Designing a small binder for an EAL domain

A phenylalanine on one of the target's helices offers its aromatic ring to a binder, at a site that also takes in neighbouring helices, loops and the edge of a strand. The target is an EAL domain-containing protein from Acidithiobacillus, possibly just one domain of it, and the binder is a 79-residue miniprotein. All structures and binding changes here are a computer model's predictions, not laboratory observations.

Target sequence: LDDVGSAYSSLLRIKDLPIDEIKLDQSFIRSLEQRPQDLHFVGTIQDLAAGMGVDLVVEGVETEDILDAIIVTGAQFLQGYAIAKPMPLSELQAFLQRPPCHGRPHPTSLLGFYAKQIAAHNALKKAILHTPHLIDYVAVADATICPGHNHIRRLGIGDHKRLERLHQEYHRSIAAMGERSISSPNNGDWSDVDSAENAFEQAIIGAYWYKKMEDGNPACEAEKPT

Starting binder: RVRARLEFIRDVLDRLGSDNPGMRGFKEIVELFLEEVDDDEEFEDLIFALMELLKYFIRNGEGRDDISLEIRNKPPSSS

Folding the sequences together gives this model.
């Protein structure tokens, strides 16, 4: 059994909870494109649902960007595509005819990339808190081997170098925190990591808003003849 | 120590005073765990998730009526 990856399964030793599922309402999900920071909430609720052994059902998935972000958060059951009942994610992807890409193309959007960073940060923070001795901090410190490095380069942002710098600063900060946690496992000061993560997240959000403005500019598309 | 941390989270949520549907759902989850969890159990992953959720509500939760958490109870004890 996977003891580290099954830390949430150890919560199944809690007495039977009277809960079958947690559901996120469509009004919240529809607002994610306007308030991408709310993906912190989605990611945290998914982590909580997994730890409780209950399903997270997400309603109102109506755009590809939201679908990409929700897939990245790990939600297993989705509603909102005129579907009478929740379905497993694998069935939903087949239903939507999403291509099975060689590179496993998630995230495919800036919103999905933002969700990915949130999830990856939380996962790494948990790993440092639980098993700091098992982590290769030389590798963690090097952002260029993180899958996010390639995602930044593919985002099409004019100044991707700022995102790359902030990404590297994040990796250095969390690696340093992890190394300190080996000798002092628990009450370390995470403020440097929190600041670096926030700066990186704000830069991703900025790129998301810039791209959203470009996509909504009709002048760029009015030049095309039919 | 799990119970004390759950009680801390509950007390902070009560002081925030927000009454939106997301906050109510979060309070319900915390109360459920206070009823079910013994102090001598190790639930560090649960506490981590609850603390991150608390941080979210501290930073973003006031005045949010568009957050809704619904908890579906298991059906077998339904009357």
């Amino acid at each position: 059994l996977d003891d580290v990856g099954s830390a949430y399964s150890s919560l199944l030793r809690i007495k039977d909870l009277p809960i079958d599922e947690i559901k996120l309402d469509q009004s919240f999900i529809r607002s994610l494109e306007q308030r991408p920071q709310d993906l912190h909430f989605v990611g945290t609720i998914q982590d909580l649902a997994a730890g409780m052994g209950v399903d997270l059902v997400v309603e109102g998935v109506e755009t590809e960007d939201i679908l990409d972000a929700i897939i990245v958060t790990g939600a297993q059951f989705l509603q909102g595509y005129a579907i009478a009942k929740p379905m497993p994610l694998s069935e939903l992807q087949a239903f939507l005819q999403r291509p099975p890409c060689h590179g496993r193309p998630h995230p495919t959007s800036l919103l999905g990339f933002y969700a990915k960073q949130i999830a990856a940060h939380n996962a790494l923070k948990k790993a440092i808190l639980h098993t700091p001795h098992l982590i290769d901090y030389v590798a963690v410190a090097d952002a260029t081997i993180c899958p996010g490095h390639n995602h930044i380069r593919r985002l099409g942002i004019g100044d991707h170098k700022r995102l790359e710098r902030l990404h590297q600063e994040y990796h250095r900060s969390i690696a340093a925190m992890g190394e300190r946690s080996i000798s002092s496992p628990n009450n370390g000061d995470w403020s440097d990591v929190d600041s670096a993560e926030n700066a990186f997240e704000q830069a991703i959000i900025g790129a998301y808003w810039y791209k959203k403005m470009e996509d909504g500019n009709p002048a760029c598309e009015a030049e095309k003849p039919t | 120590r799990v119970r004390a941390r759950l009680e801390f989270i509950r007390d902070v949520l009560d002081r925030l005073g927000s009454d939106n549907p997301g906050m109510r759902g979060f309070k319900e989850i915390v109360e459920l765990f206070l009823e079910e969890v013994d102090d001598d159990e190790e639930f560090e992953d649960l506490i981590f998730a609850l603390m991150e959720l608390l941080k979210y509500f501290i930073r973003n939760g006031e005045g949010r009526d568009d957050i809704s958490l619904e908890i579906r109870n298991k059906p077998p004890s339904s009357s």

Each step makes one or two substitutions in the best design so far and is judged against it.

1. Q: What happens with glutamate in place of Arg64, in a binder loop? A: The design ranks lower, and arginine stays. Arg64 forms a salt bridge with the target's Asp38 and rests against its Arg35, despite their shared charge. With glutamate, the model finds no reliable bound arrangement. Reversing the charge plausibly turns attraction to Asp38 into repulsion, which any pairing with Arg35 fails to offset.

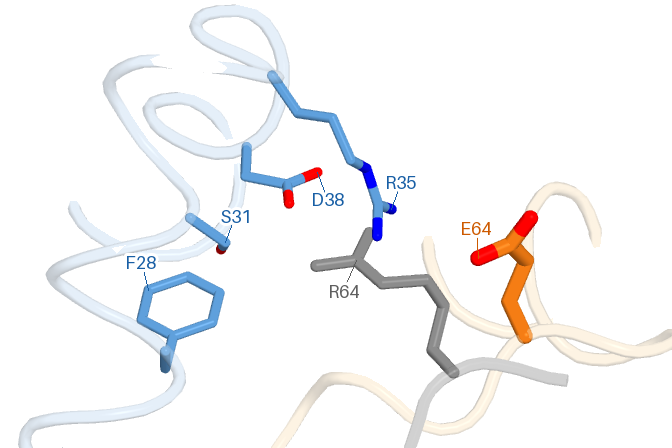
Glutamate in place of Arg64 near target Phe28, Ser31, Arg35 and Asp38, with the old side chain gray, the new one orange and target residues blue. The close-ups each come from a single predicted structure, whose polar contacts are dashed; the text follows the consensus of the predictions, so the two can differ.

2. Q: How does the binder fare with leucine in place of Asp45, on its third helix, and glutamate in place of Ile71, on its strand? A: The pair is expected to hurt and is dropped. Asp45 hydrogen-bonds to target His130 and touches Tyr8, while Ile71 lies against target Ile19. The altered binder cannot be placed with confidence. Losing a hydrogen bond or putting a charge against a hydrophobic neighbour could each be responsible.

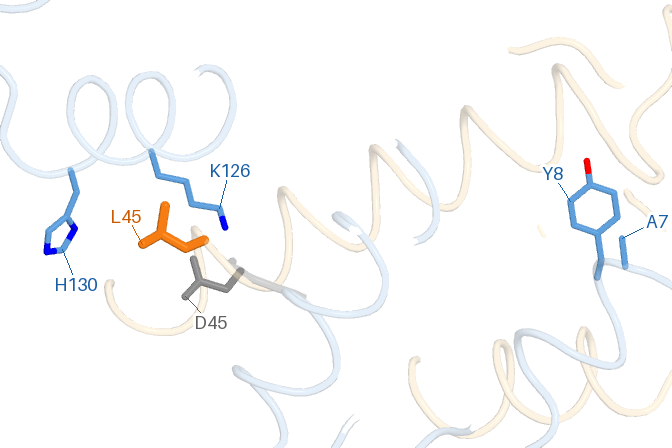
Leucine in place of Asp45, with target Ala7, Tyr8, Lys126 and His130.

3. Q: What is the effect of valine in place of Leu32, on the binder's second helix? A: Predicted affinity is about the same, so leucine remains. Leu32 touches the target loop at Leu17, Pro18 and Ile19. The shorter valine lets go of Leu17 but reaches the other two, which appears to be enough.

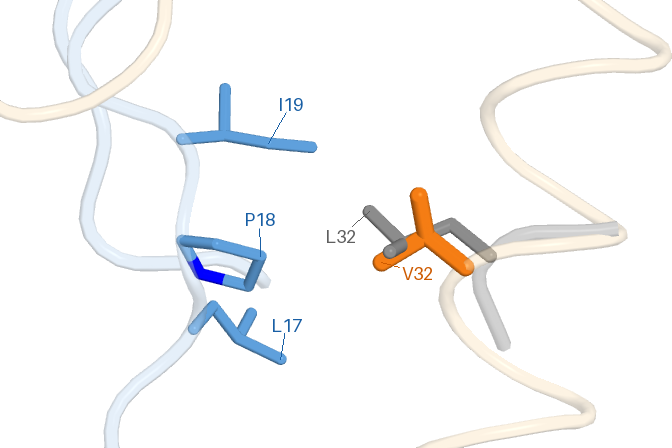
Valine in place of Leu32, with target Leu17, Pro18 and Ile19.

4. Q: What about lysine in place of Asp45, together with leucine in place of Lys74, just past the binder's strand? A: This design is less likely to bind, by the model, and is set aside. Asp45 originally bonds to target His130. Lys74 hydrogen-bonds to the backbone of target Leu17 and Pro18 and lies along Pro18, Ile19 and Asp20. No dependable complex emerges after the change. Lysine at 45 may be repelled by the target's nearby Lys126, and leucine cannot make side-chain hydrogen bonds, but neither effect is isolated.

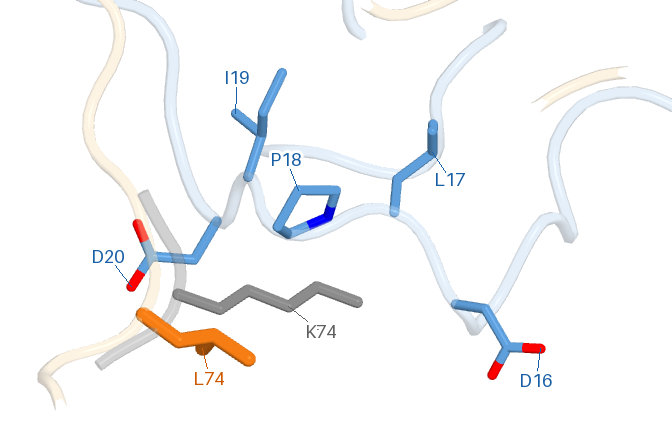
Leucine in place of Lys74, with target Asp16, Leu17, Pro18, Ile19 and Asp20.

5. Q: What follows from phenylalanine in place of Glu52 and tyrosine in place of Leu53, both on the third helix? A: The result is inferior by the score, and neither is kept. Glu52 only grazes target Thr44, Asn122 and Lys125, whereas Leu53 nestles against Phe41, Thr44 and Ile45. With both rings present, the binder's position becomes uncertain. Crowding is a reasonable guess, though either substitution could cause it.

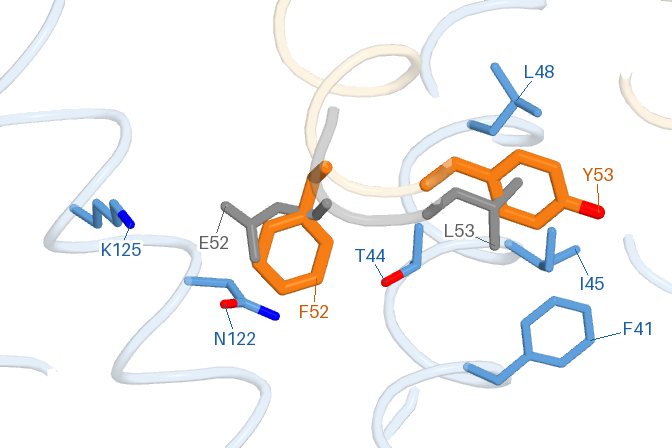
Tyrosine in place of Leu53 and phenylalanine in place of Glu52, with target Phe41, Thr44, Ile45, Leu48, Asn122 and Lys125.

6. Q: How does the design respond to aspartate in place of Ala49, on the third helix, and lysine in place of Arg72, on the strand? A: Predicted affinity increases greatly, and both are carried forward. Ala49 touches only target Leu48. Aspartate keeps that contact and adds a salt bridge to Lys126, although it also sits against the like-charged Asp47. Lys72 retains arginine's backbone hydrogen bonds to target Asp20 and Glu21 and its packing on Glu21. The new salt bridge is a tempting explanation, but neither substitution is tested alone.

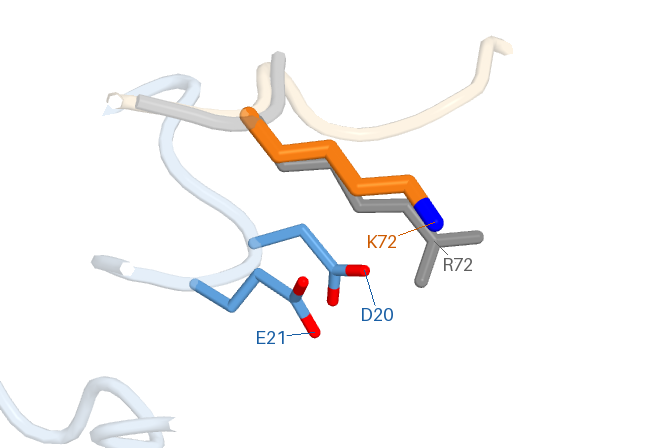
Lysine in place of Arg72, with target Asp20 and Glu21.

7. Q: What does glutamate in place of Asp45 do? A: The ranking hardly moves, and aspartate is retained. The hydrogen bond to target His130 fades to a glancing contact, and elsewhere the binder's Tyr56 stops packing against target Asp38. The His130 bond thus seems dispensable, at least while position 45 stays acidic.

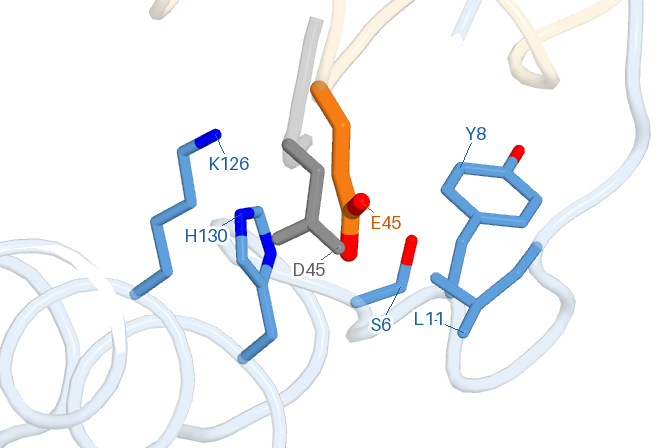
Glutamate in place of Asp45, with target Ser6, Tyr8, Leu11, Lys126 and His130.

8. Q: How does isolecine's branched side chain fare, with isoleucine in place of Ser68 in the loop before the binder's strand? A: It ranks lower and is discarded. Serine rests against target Asp25. Isoleucine does too, adding a backbone hydrogen bond there, while the binder's Asp66 gains a hydrogen bond to target Ser27. These added contacts do not explain the decline. Perhaps a bulky hydrophobic group suits this polar spot poorly.

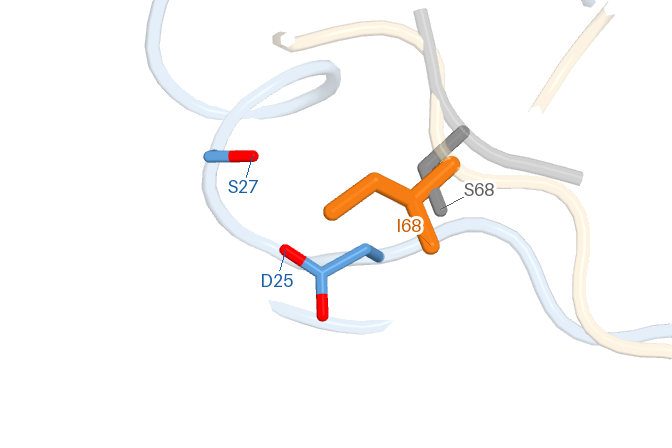
Isoleucine in place of Ser68, with target Asp25 and Ser27.

9. Q: What comes of glutamine in place of Glu44, early in the third helix? A: The two designs are about level by the score, so glutamate stays. Both side chains lie against target His130, and glutamine adds a hydrogen bond to it. Such a bond may do little more than replace one made to water.

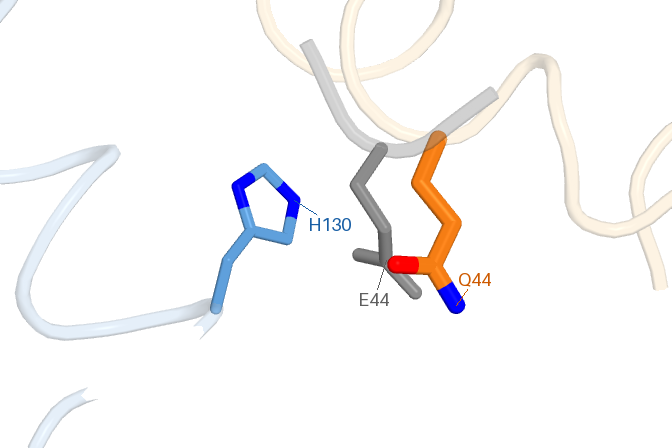
Glutamine in place of Glu44, with target His130.

10. Q: What happens with tryptophan in place of Phe57, on the third helix? A: Predicted affinity decreases, and phenylalanine is kept. Phe57 packs against the target's Phe41, ring against ring, whereas tryptophan holds no lasting contact with the target. The larger ring system probably cannot settle into the same space.

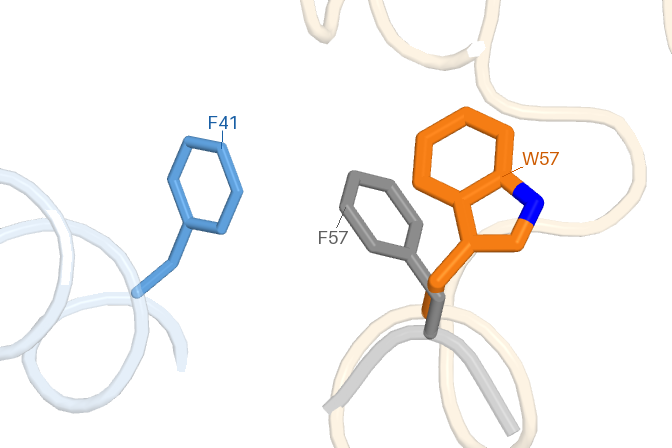
Tryptophan in place of Phe57, with target Phe41.

11. Q: What is the effect of tyrosine in place of Glu36, on the second helix? A: It is expected to help, and it joins the best design so far. Glutamate and tyrosine both touch target Leu17 and Pro18. Since the partners are unchanged, the gain may lie in the quality of the contact: an aromatic face suits leucine and proline better than a charged carboxylate does.

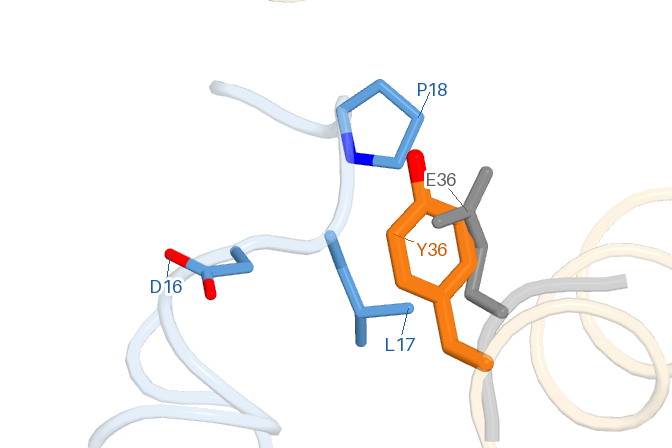
Tyrosine in place of Glu36, with target Asp16, Leu17 and Pro18.

12. Q: How about leucine in place of Asn73, on the binder's strand? A: The design is superior by the score, and leucine is carried forward. Before and after, this residue only brushes target Pro18, Ile19 and Asp20, so the contacts leave the gain unexplained. Leucine might favor the strand's shape or the largely hydrophobic surroundings.

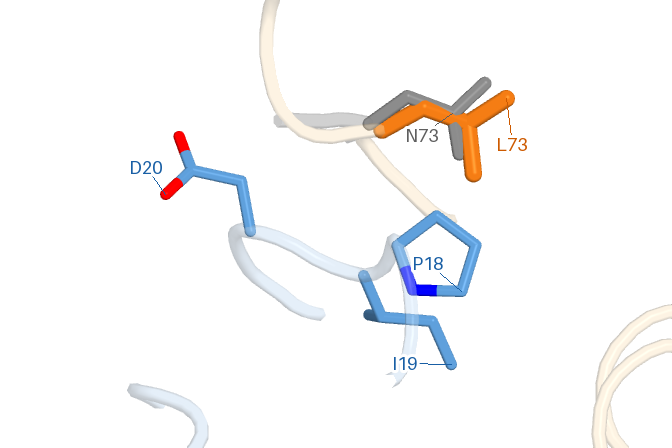
Leucine in place of Asn73, with target Pro18, Ile19 and Asp20.

13. Q: What results from tyrosine in place of Phe48, on the third helix, with aspartate in place of Glu70, on the strand? A: Predicted affinity is essentially unchanged, and neither is adopted. Phe48 lies across target Asn122, Lys125, Lys126 and Leu129. Tyrosine trades packing on Asn122 for a hydrogen bond and keeps the rest. Asp70 loses glutamate's packing against target Lys23 but preserves the backbone bond. Both may be tolerated, or their effects may cancel.

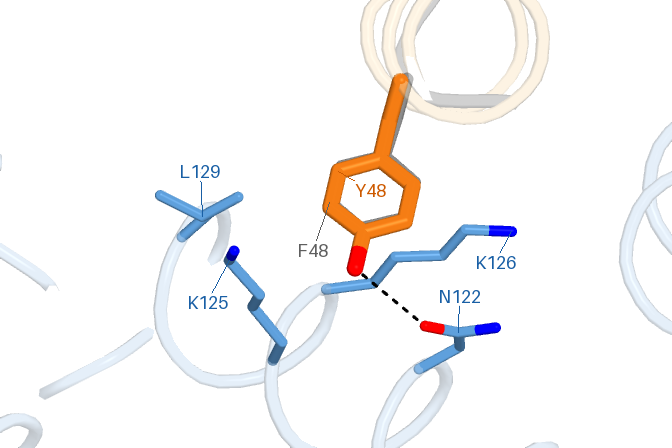
Tyrosine in place of Phe48, with target Asn122, Lys125, Lys126 and Leu129.

14. Q: What does alanine in place of Leu32 do? A: It makes the design less likely to bind, by the model, so leucine stays. Leu32 now touches target Pro18 and Ile19, and alanine reaches only Pro18. The binder's Phe33 also loses target Leu48, though its Ile71 gains target Ile22. Since valine keeps Ile19 and holds level in step 3, this position seems to need enough hydrophobic bulk to reach that residue.

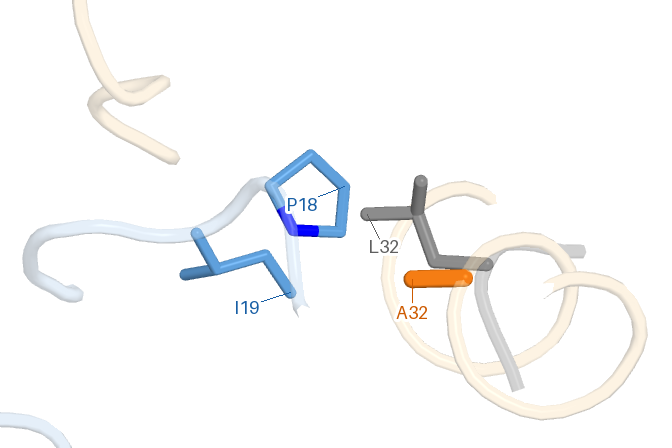
Alanine in place of Leu32, with target Pro18 and Ile19.

15. Q: How does tryptophan in place of Tyr56, on the third helix, fare alongside aspartate in place of Glu70? A: The pair ranks about the same and is not kept. Tyr56 hydrogen-bonds to target Asp38 and packs on Asp38 and Phe41, while tryptophan keeps only Phe41. Asp70 maintains both the backbone bond and the packing with target Lys23. Nearby, the binder's Ile71 takes over from Leu69 against target Ile22, and its Ser68 stops packing on target Asp25. Ring contact with Phe41 may matter more here than the hydroxyl's bond.

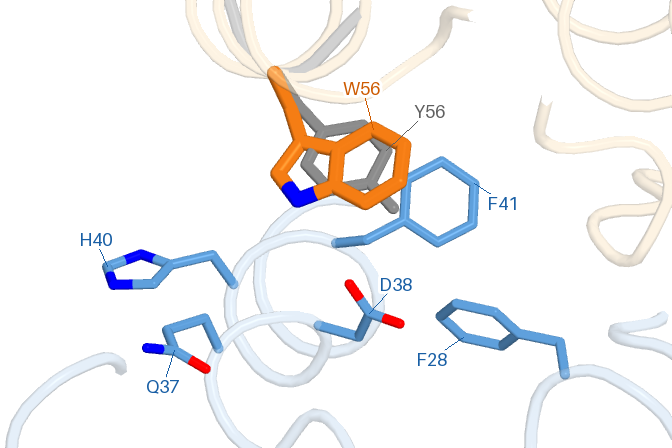
Tryptophan in place of Tyr56, with target Phe28, Gln37, Asp38, His40 and Phe41.

16. Q: What follows from histidine in place of Lys74? A: It is expected to make little difference, and lysine remains. Histidine gives up hydrogen bonds to the backbone of target Lys15 and Leu17, along with contact with Ile19. It keeps the backbone bond to Pro18 and still touches Pro18 and Asp20. The binder's Lys72 and Leu73 gain packing on target Asp20 and Ile19 respectively, which may compensate.

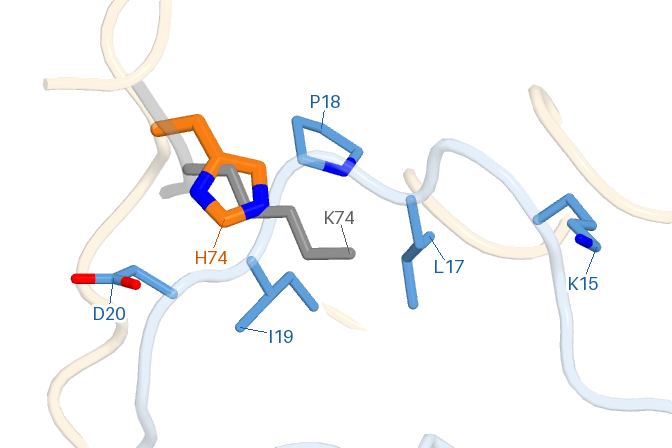
Histidine in place of Lys74, with target Lys15, Leu17, Pro18, Ile19 and Asp20.

17. Q: What happens with valine in place of Ile67, in the loop before the strand? A: The substitution is expected to hurt and is left behind. Both side chains touch target Phe28 and Phe41, so the contact partners alone give no reason. Valine is one carbon smaller and may fill the space beside these rings less snugly.

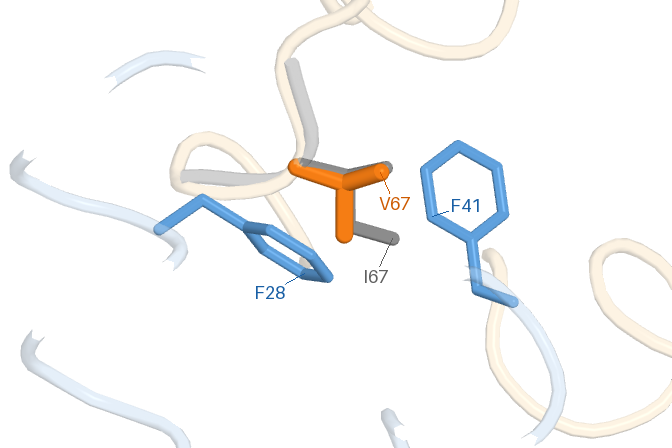
Valine in place of Ile67, with target Phe28 and Phe41.

18. Q: What is the effect of lysine in place of Glu70? A: Predicted affinity stays about level, and glutamate is retained. Lysine loses the packing against target Lys23 but keeps the backbone hydrogen bond, while the binder's Lys72 and Leu73 gain packing on target Asp20 and Ile19. Together with the aspartate variants, this suggests that backbone pairing matters more than charge at position 70.

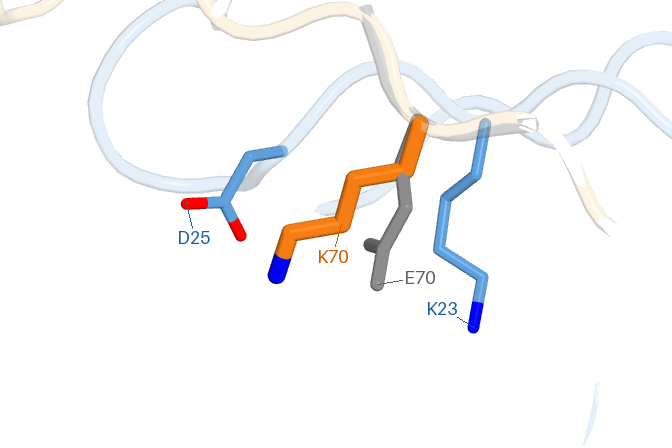
Lysine in place of Glu70, with target Lys23 and Asp25.

The best design overall comes from step 12. It carries tyrosine in place of Glu36, aspartate in place of Ala49, lysine in place of Arg72 and leucine in place of Asn73. It ranks far higher than the starting binder, and its interface is predicted with confidence.

Final binder: RVRARLEFIRDVLDRLGSDNPGMRGFKEIVELFLEYVDDDEEFEDLIFDLMELLKYFIRNGEGRDDISLEIKLKPPSSS

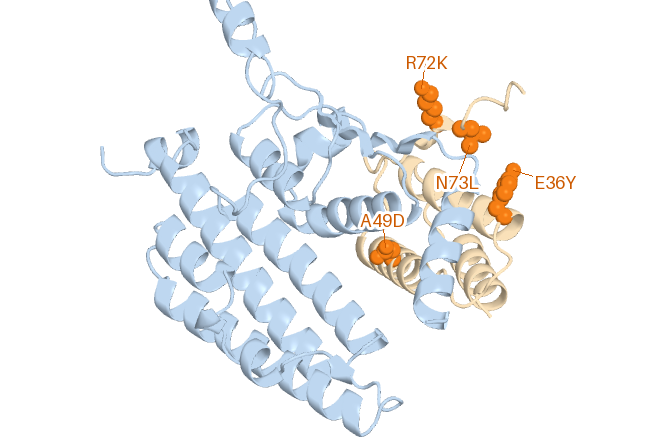
The whole final complex, with the target pale blue, the binder pale orange and side chains that differ from the start as orange spheres.

What does this target want from a binder? The predictions favor closely fitted hydrophobic side chains around the target's Phe41: phenylalanine at binder position 57, isoleucine at 67 and an aromatic ring at 56, with Leu53 alongside. Over the target loop from Leu17 to Ile19, they favor tyrosine at 36, leucine or valine at 32, and leucine at 73, despite its light contact. An aromatic ring at 48 covers target Lys125, Lys126 and Leu129.

Among the polar contacts, the predictions favor arginine at binder position 64, facing target Asp38. They also favor aspartate at 49 and lysine at 72 as a pair, which in the final model form salt bridges with target Lys126 and Asp20. The binder's strand pairs with target Asp20, Glu21 and Lys23 through its backbone, and the side chains at 70 and 74 have some freedom, as do those at 44 and 45 near His130.

The predictions argue against glutamate at binder position 64, tryptophan at 57, valine at 67, alanine at 32 and isoleucine at 68. Leucine or lysine at 45, glutamate at 71, leucine at 74 and aromatic rings at 52 and 53 also warrant caution, although each is tested only as part of a pair.